# Mutations in a minibinder against a tRNA methyltransferase domain-containing protein

The target is a tRNA (guanine-N(1)-)-methyltransferase C-terminal domain-containing protein from Pseudomonadota.

Target sequence: MADVAVALVHHPILNRSGGTGSTAITPIDVHDFARSCAFYGVGPVYIVHPAPGMHAMVHDMLDYYRSGAGGKRNPARSEVLSAVRMVKSLEEAQAEGDYRLWYTSAAPPGAACTEPSALPKMDGKHLIVFGTGWGLDAKNMPHANGWLSPIEGVGKVRHLSVRGALAIYLDRLQLKD

Starting binder sequence: SDEEVFKAISEILKELDLENGMSREAMEFYARYFAKKFGVDEEEVFAFLKRQVKEDDFYDSLY

The predicted pose of the binder on its target:
Amino acid sequence: MADVAVALVHHPILNRSGGTGSTAITPIDVHDFARSCAFYGVGPVYIVHPAPGMHAMVHDMLDYYRSGAGGKRNPARSEVLSAVRMVKSLEEAQAEGDYRLWYTSAAPPGAACTEPSALPKMDGKHLIVFGTGWGLDAKNMPHANGWLSPIEGVGKVRHLSVRGALAIYLDRLQLKD
Amino acid sequence: SDEEVFKAISEILKELDLENGMSREAMEFYARYFAKKFGVDEEEVFAFLKRQVKEDDFYDSLY
């Protein structure tokens, strides 16, 4: 099993005004991140948000599926969601596994990017960091080990759903025994 | 009371700092969640959320 985990960051995120903001956690992101990561043998899934109200909401959702009526009705979903971790900051996630950080963006700064397929071949544990909103507010985040090569489209649409970007990056890791 | 509940919901929304807004799907989820949590009408919570938070489907979860 590769030593790769993922984080979905809801703060600090660039907002439309160019400042630092937050985004709301949605259940579809949490569920799809958990399922996609479980499919590829990647985990844990860190959901990053400083707000206690968001931690409470995700806890209620996870409790319903892990131990409540939802878990009894769909045990496979309960197991998939068991990999979800709520953290107040990216630094908290980083410290939990002593991870090297790898940032993602449709438009990463500079020219030097790392191919996702290189990560499983490196020593240590790796945390792939995804943004929401207008993107990661990297100037207010920990210094990363690097940025991953962006996903480049060929059509007129400039942005992917973060859930789609996750699936593409997971496949690009080339985790095959 | 309902007024106290909506004040509590408002405080949670302020905590989130949602200048980026919220997708319609997220609003529907939060309306159900808050309605169940606080024992109030889901449609009233949804109407409240629409007044407090800008709907924006493109930017909540974009890469």

All structures and binding outcomes described here are computed predictions rather than measurements.

## 1. Y33R

Y33R, placed in the starting binder's second helix, leaves predicted binding where it was. Tyrosine packs against target M57 and D60 and hydrogen-bonds to the latter. Arginine keeps the M57 contact and forms a salt bridge with target D60, but binder K37 loses its own bridge to that residue, so the exchange may simply cancel out. The starting design remains the current lead.

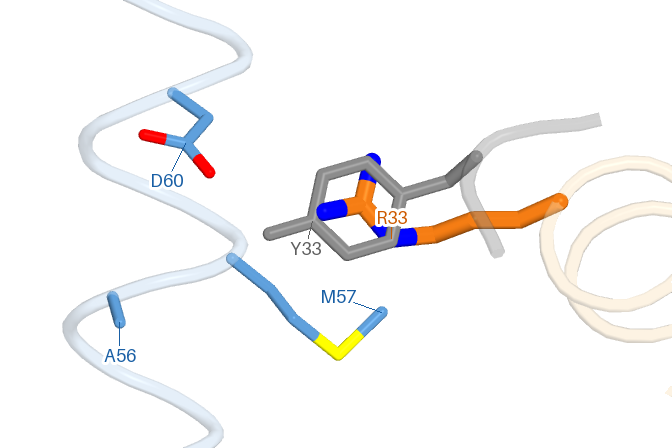
Y33R near target M57 and D60, with the old side chain in gray, the new one in orange and target residues in blue. Throughout, dashed lines are the polar contacts of just the one model drawn; the discussion ignores those that don't recur across predictions.

## 2. E19V

All told, the E19V candidate is predicted to bind no differently. In the loop after the first helix, a hydrogen bond to target N15 gives way to packing against target N15 and G21, apparently an even trade. The mutation is not retained.

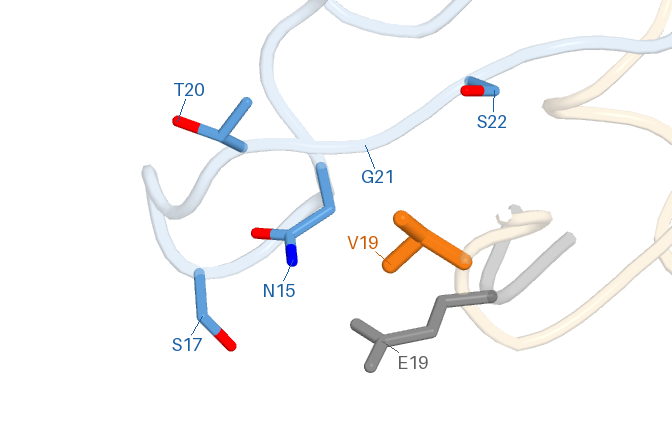
E19V beside target N15 and G21.

## 3. D17Y and L18N

One would expect the D17Y/L18N candidate to bind more weakly than the current lead. In the lead, loop residue D17 only grazes target T20, G21 and S22, while L18 rests on target T23 and A24. The candidate has no reliably modelled binding mode, so neither mutation can be assigned the loss, and both are dropped.

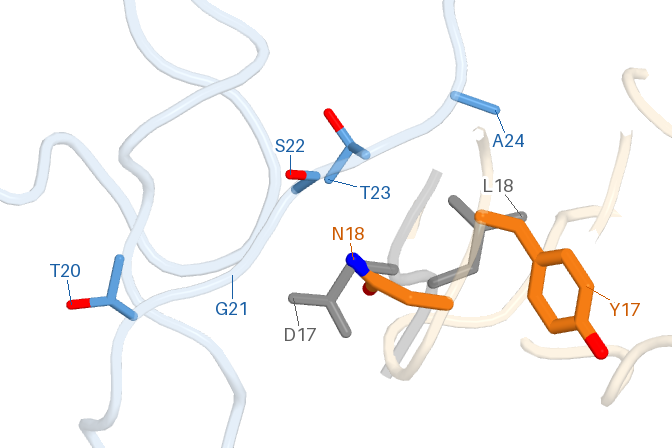
D17Y and L18N with target T20 through A24.

## 4. A26V

For A26V, we would expect binding on par with the current lead's. The larger side chain in the second helix turns a glancing contact with target T26 into packing, while binder L18 loses contact with target T23. Alanine stays.

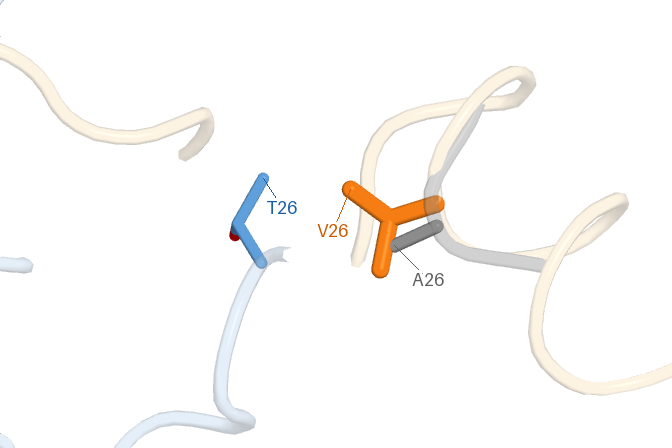
A26V next to target T26.

## 5. F58Y

F58Y, introduced into the binder's C-terminal loop, shifts predicted binding favorably. Phenylalanine makes no persistent target contact, whereas tyrosine packs against target W134 and H159. Settling among these aromatic side chains plausibly outweighs the loss of the salt bridge between binder K37 and target D60. This candidate becomes the current lead.

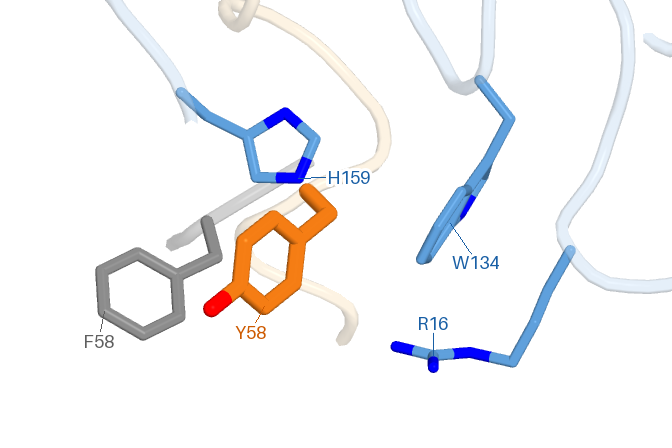
F58Y with target R16, W134 and H159.

## 6. D17H

Overall, the D17H candidate is predicted to bind more weakly. In the current lead, D17 packs against target S22 and hydrogen-bonds to it. Histidine lies against target H49 and P50 instead, and binder L18 comes off target T23. The short carboxylate may hold this loop in place better than the ring does, and it is kept.

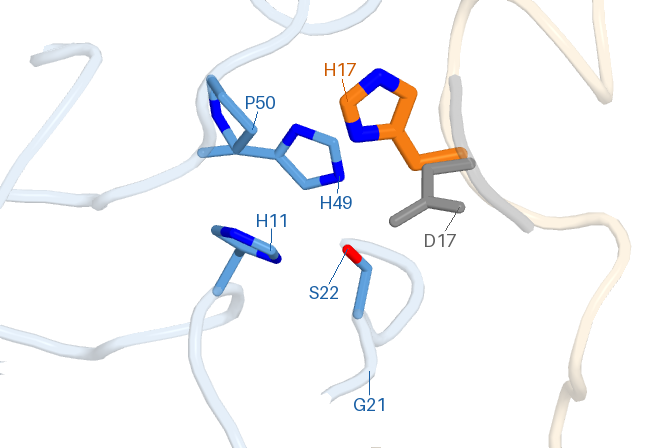
D17H among target S22, H49 and P50.

## 7. D17N and L18M

One would expect D17N with L18M to bind far more weakly than the current lead. Asparagine only brushes target S22, without the aspartate's hydrogen bond. Methionine preserves leucine's packing on target T23 and A24 but not on target M54. Even conservative changes can evidently disturb this loop, although their separate effects are unknown. Neither is retained.

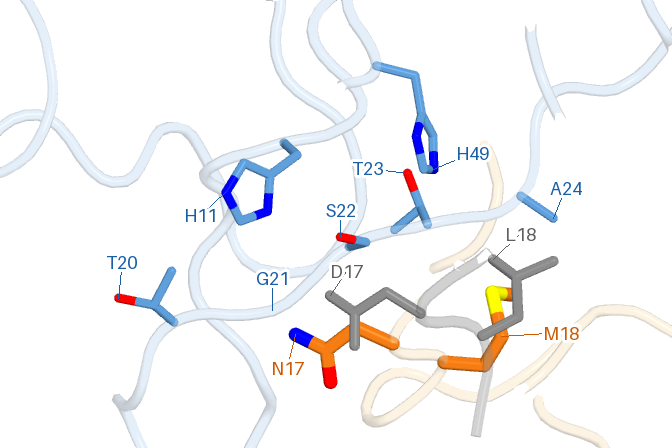
D17N and L18M near target S22, T23 and A24.

## 8. Y63D

For Y63D, expected binding is weaker than the current lead's. The terminal tyrosine packs among target S105, A106, I151, L160, A165 and Y169, and hydrogen-bonds to target Y169 and the backbones of S105 and I151. Aspartate makes no lasting contact, the binder shifts, and binder S61 loses its backbone hydrogen bond to target V162. A short, charged side chain seems poorly suited to this largely nonpolar pocket, and the mutation is discarded.

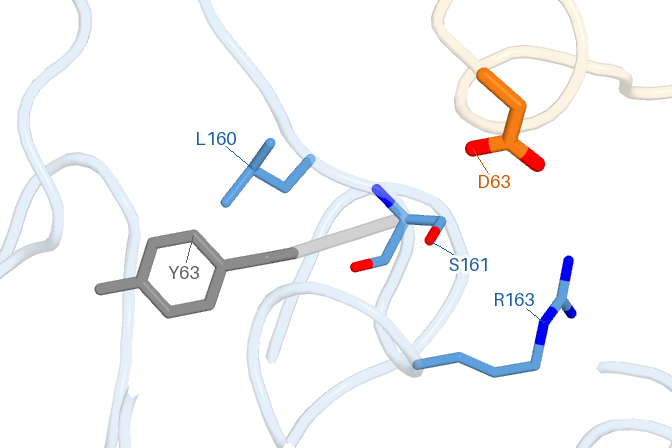
Y63D near target L160, S161 and R163, with the old binder superimposed on the new pose.

## 9. Y63M

Placed in the current lead, Y63M shifts predicted binding unfavorably. Methionine packs against target T104, F130, V162, A165 and Y169, but makes none of tyrosine's hydrogen bonds. Together with Y63D, this suggests that the pocket favors a ring with a polar tip, and that hydrophobicity alone is insufficient. Tyrosine stays.

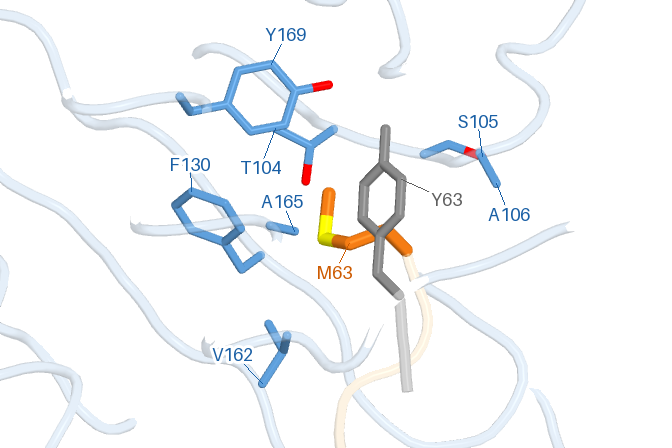
Y63M with target T104, F130, V162, A165 and Y169.

## 10. Y33W

On balance, the Y33W candidate is predicted to bind more weakly. Y33 rests on target M57 in the current lead, and tryptophan adds packing against target D60. At the distant C-terminus, binder Y63 loses a backbone hydrogen bond to target H159. The local contacts do not explain the decline, and the mutation is dropped.

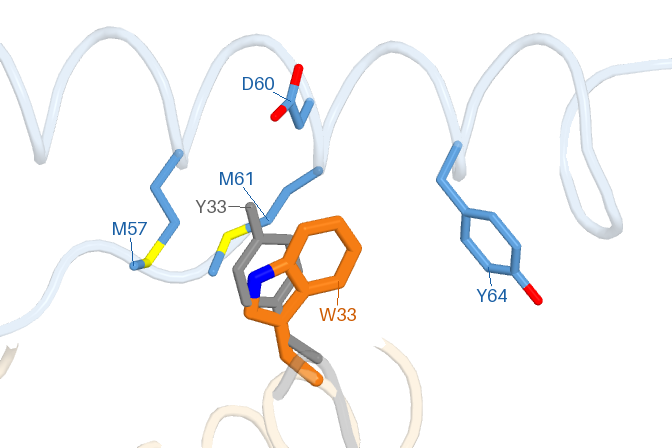
Y33W beside target M57, D60, M61 and Y64.

## 11. V5A

One would expect V5A to bind about as tightly as the current lead. Neither side chain at this first-helix position holds a target contact. The binder nevertheless shifts: its E15 engages target A51 and G53, while its D17 leaves target S22. These and other rearrangements appear to balance, and valine is kept.

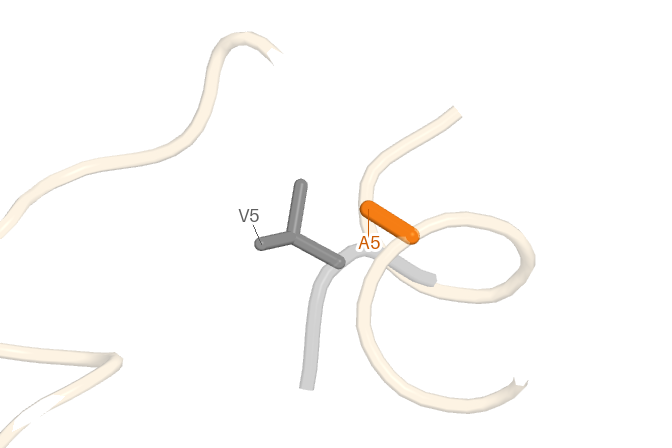
V5A, with no target residue near enough to be drawn.

## 12. L16F

For L16F, we would expect stronger binding than the current lead's. At the end of the first helix, phenylalanine keeps leucine's packing on target G53 and M54, and its backbone gains a hydrogen bond to target H49. Binder E15 also engages target A51 and G53, and binder F29 meets target M57, though binder Y58 leaves target W134. The larger ring may seat the helix better on this nonpolar patch. This candidate becomes the current lead.

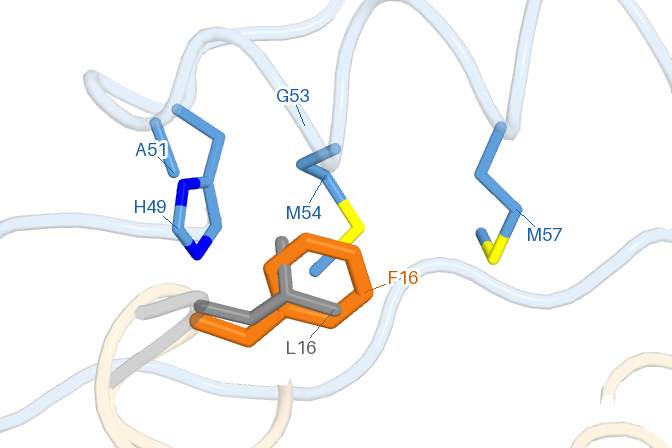
L16F with target H49, G53 and M54.

## 13. F16E and L62I

Together, F16E and L62I shift predicted binding sharply for the worse. The binder moves, and glutamate abandons target H49, G53 and M54, merely skimming target T20 through S22. In the C-terminal loop, isoleucine packs on target H159, where leucine had only light contacts nearby. Placing a charge on the nonpolar patch is a plausible cause, but neither mutation is tested alone. Both are dropped.

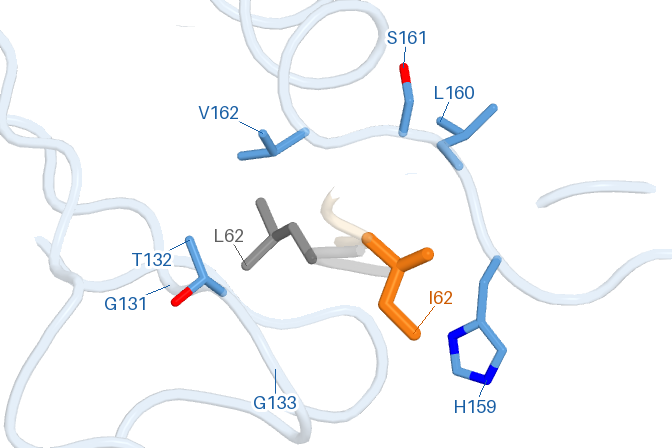
L62I near target G133, H159, L160 and V162.

## 14. F29I and Y58W

Taken as a whole, the F29I/Y58W candidate is predicted to bind more strongly. In the second helix, F29 contacts target P27 and M57, whereas isoleucine packs against target T26, P27, I28 and M61. Tryptophan keeps tyrosine's contact with target H159, and binder F16 now reaches target A51 and M57. The branched side chain may fit more snugly and leave room for F16, but the gain belongs to the pair. This candidate becomes the current lead.

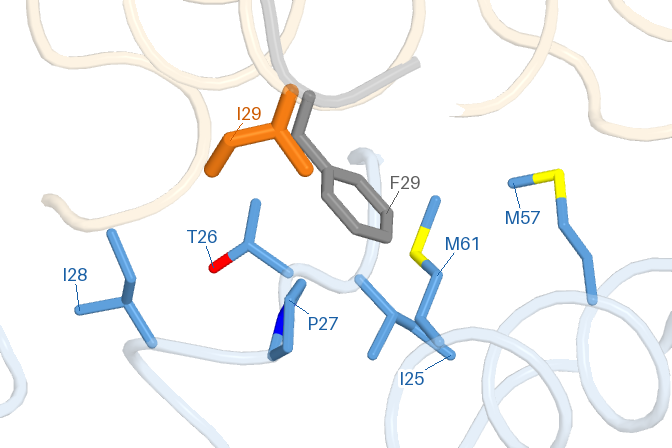
F29I among target T26, P27, I28, M57 and M61.

## 15. Y30A and L62F

One would expect Y30A with L62F to bind far more weakly than the current lead. Y30, in the second helix, packs against target A24, M57 and M61 and hydrogen-bonds to the backbone of target I25. L62 lies on target G133 and H159. No dependable arrangement is predicted for the candidate, which could reflect a cavity at position 30, crowding at position 62, or both. The lead is unchanged.

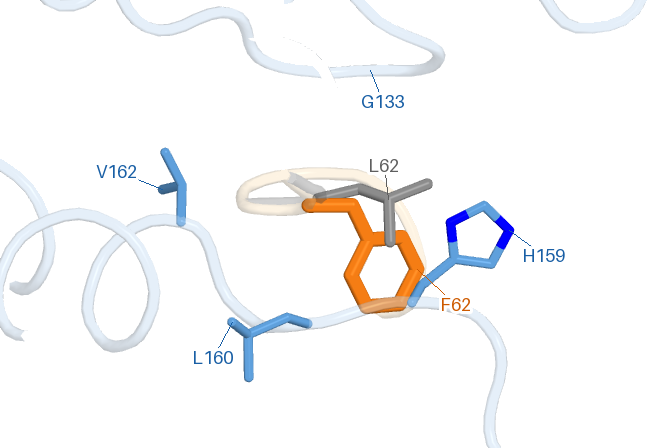
L62F near target G133, H159, L160 and V162.

## 16. F16R and W58F

For F16R with W58F, expected binding is weaker than the current lead's. Arginine preserves packing on target A51, G53, M54 and M57, but hydrogen-bonds to the backbone of target G53 in place of the bond to H49. Phenylalanine at position 58 keeps target H159 and adds W134. Elsewhere, binder I29 loses target M61 and binder Y59 loses target W134. A charge on a nonpolar surface may be costly, but the mutations' effects cannot be separated. Neither is retained.

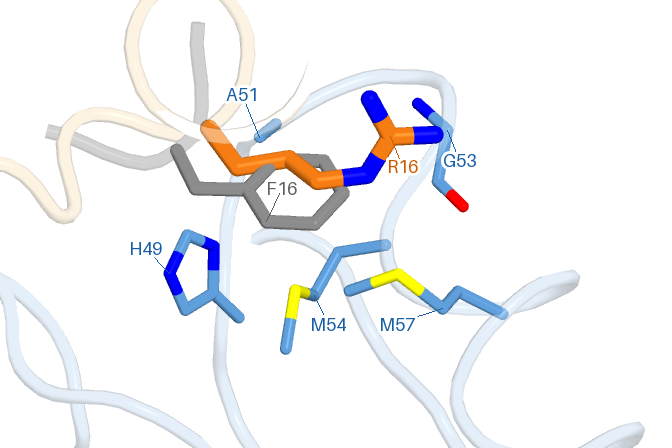
F16R with target H49, A51, G53, M54 and M57.

## 17. Y33A and Y59D

Introduced into the current lead, Y33A and Y59D shift predicted binding unfavorably. Alanine keeps only the contact with target M61, giving up target M57 and the hydrogen bond to target D60. Y59, in the C-terminal loop, packs against target I13, N15, T23, G133 and W134 and hydrogen-bonds to the backbones of S22 and G133; aspartate sustains none of this. Either lost ring could contribute, and both tyrosines stay.

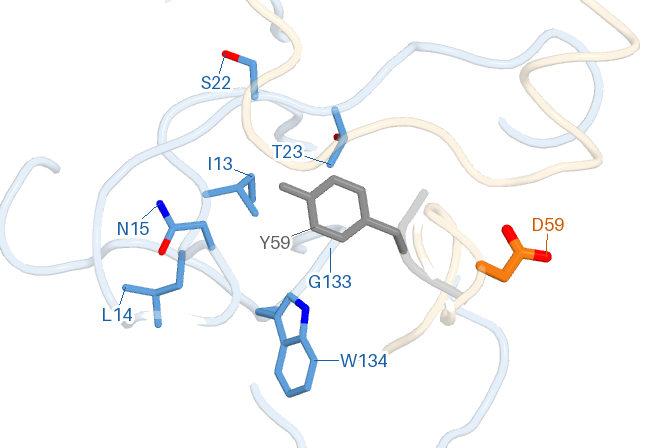
Y59D near target I13, N15, S22, T23, G133 and W134.

## 18. K36R

In sum, the K36R candidate is predicted to bind no differently. Lysine in the second helix has no stable target contact, and arginine reaches target Y64. The added contact is probably too peripheral to matter, and lysine is kept.

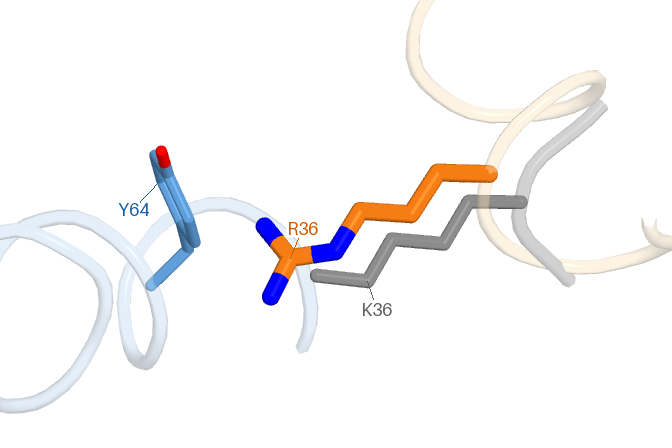
K36R beside target Y64.

## 19. L62N

One would expect L62N to bind about as tightly as the current lead. Leucine's packing on target G133 and H159 becomes a loose association with those residues and their neighbors, suggesting that this side chain contributes little. The mutation is not retained.

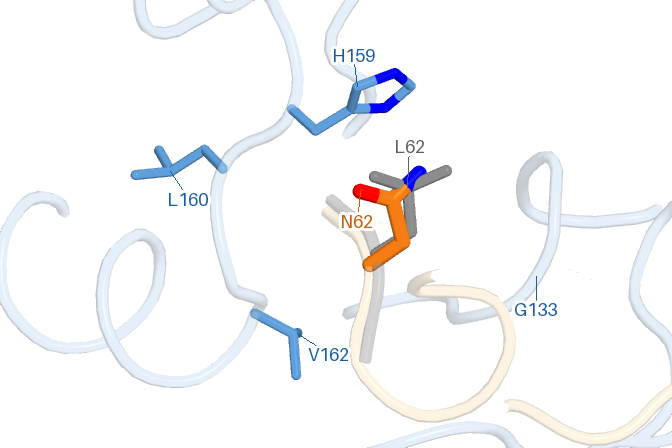
L62N near target G133, H159, L160 and V162.

## Final design and target preferences

Candidate 14 is the best design overall. It carries L16F, F29I and F58W (by way of F58Y) relative to the start, and is predicted to bind far better, with a confidently modelled interface.

Final binder sequence: SDEEVFKAISEILKEFDLENGMSREAMEIYARYFAKKFGVDEEEVFAFLKRQVKEDDWYDSLY

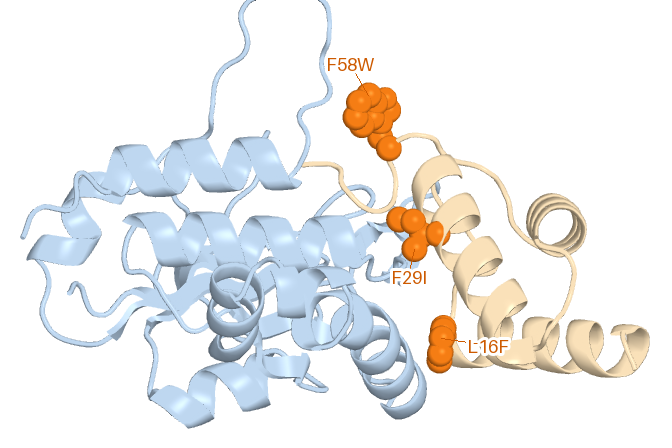
The final complex, with the target in pale blue, the binder in pale orange and side chains that differ from the start as orange spheres.

The predictions favor nonpolar coverage of the target surface around M54, M57 and M61. An aromatic ring at binder position 16 works with L18, I29, Y30 and Y33 to provide it, the tyrosines adding hydrogen bonds to target I25 and D60. In the intervening loop, aspartate is preferred at position 17, facing target S22.

In the binder's C-terminal loop, the predictions favor tyrosine or tryptophan at position 58 against target H159, Y59 beside target G133 and W134, and Y63 in the pocket lined by target I151, A165 and Y169. The individual changes tried at binder positions 5, 19, 26, 36 and 62 have little predicted effect.

The models argue against replacing Y63, placing tryptophan at position 33, or altering D17. On the less certain evidence of paired mutations, they also disfavor a charge at position 16, changes to L18, and removal of the rings at positions 30, 33 and 59.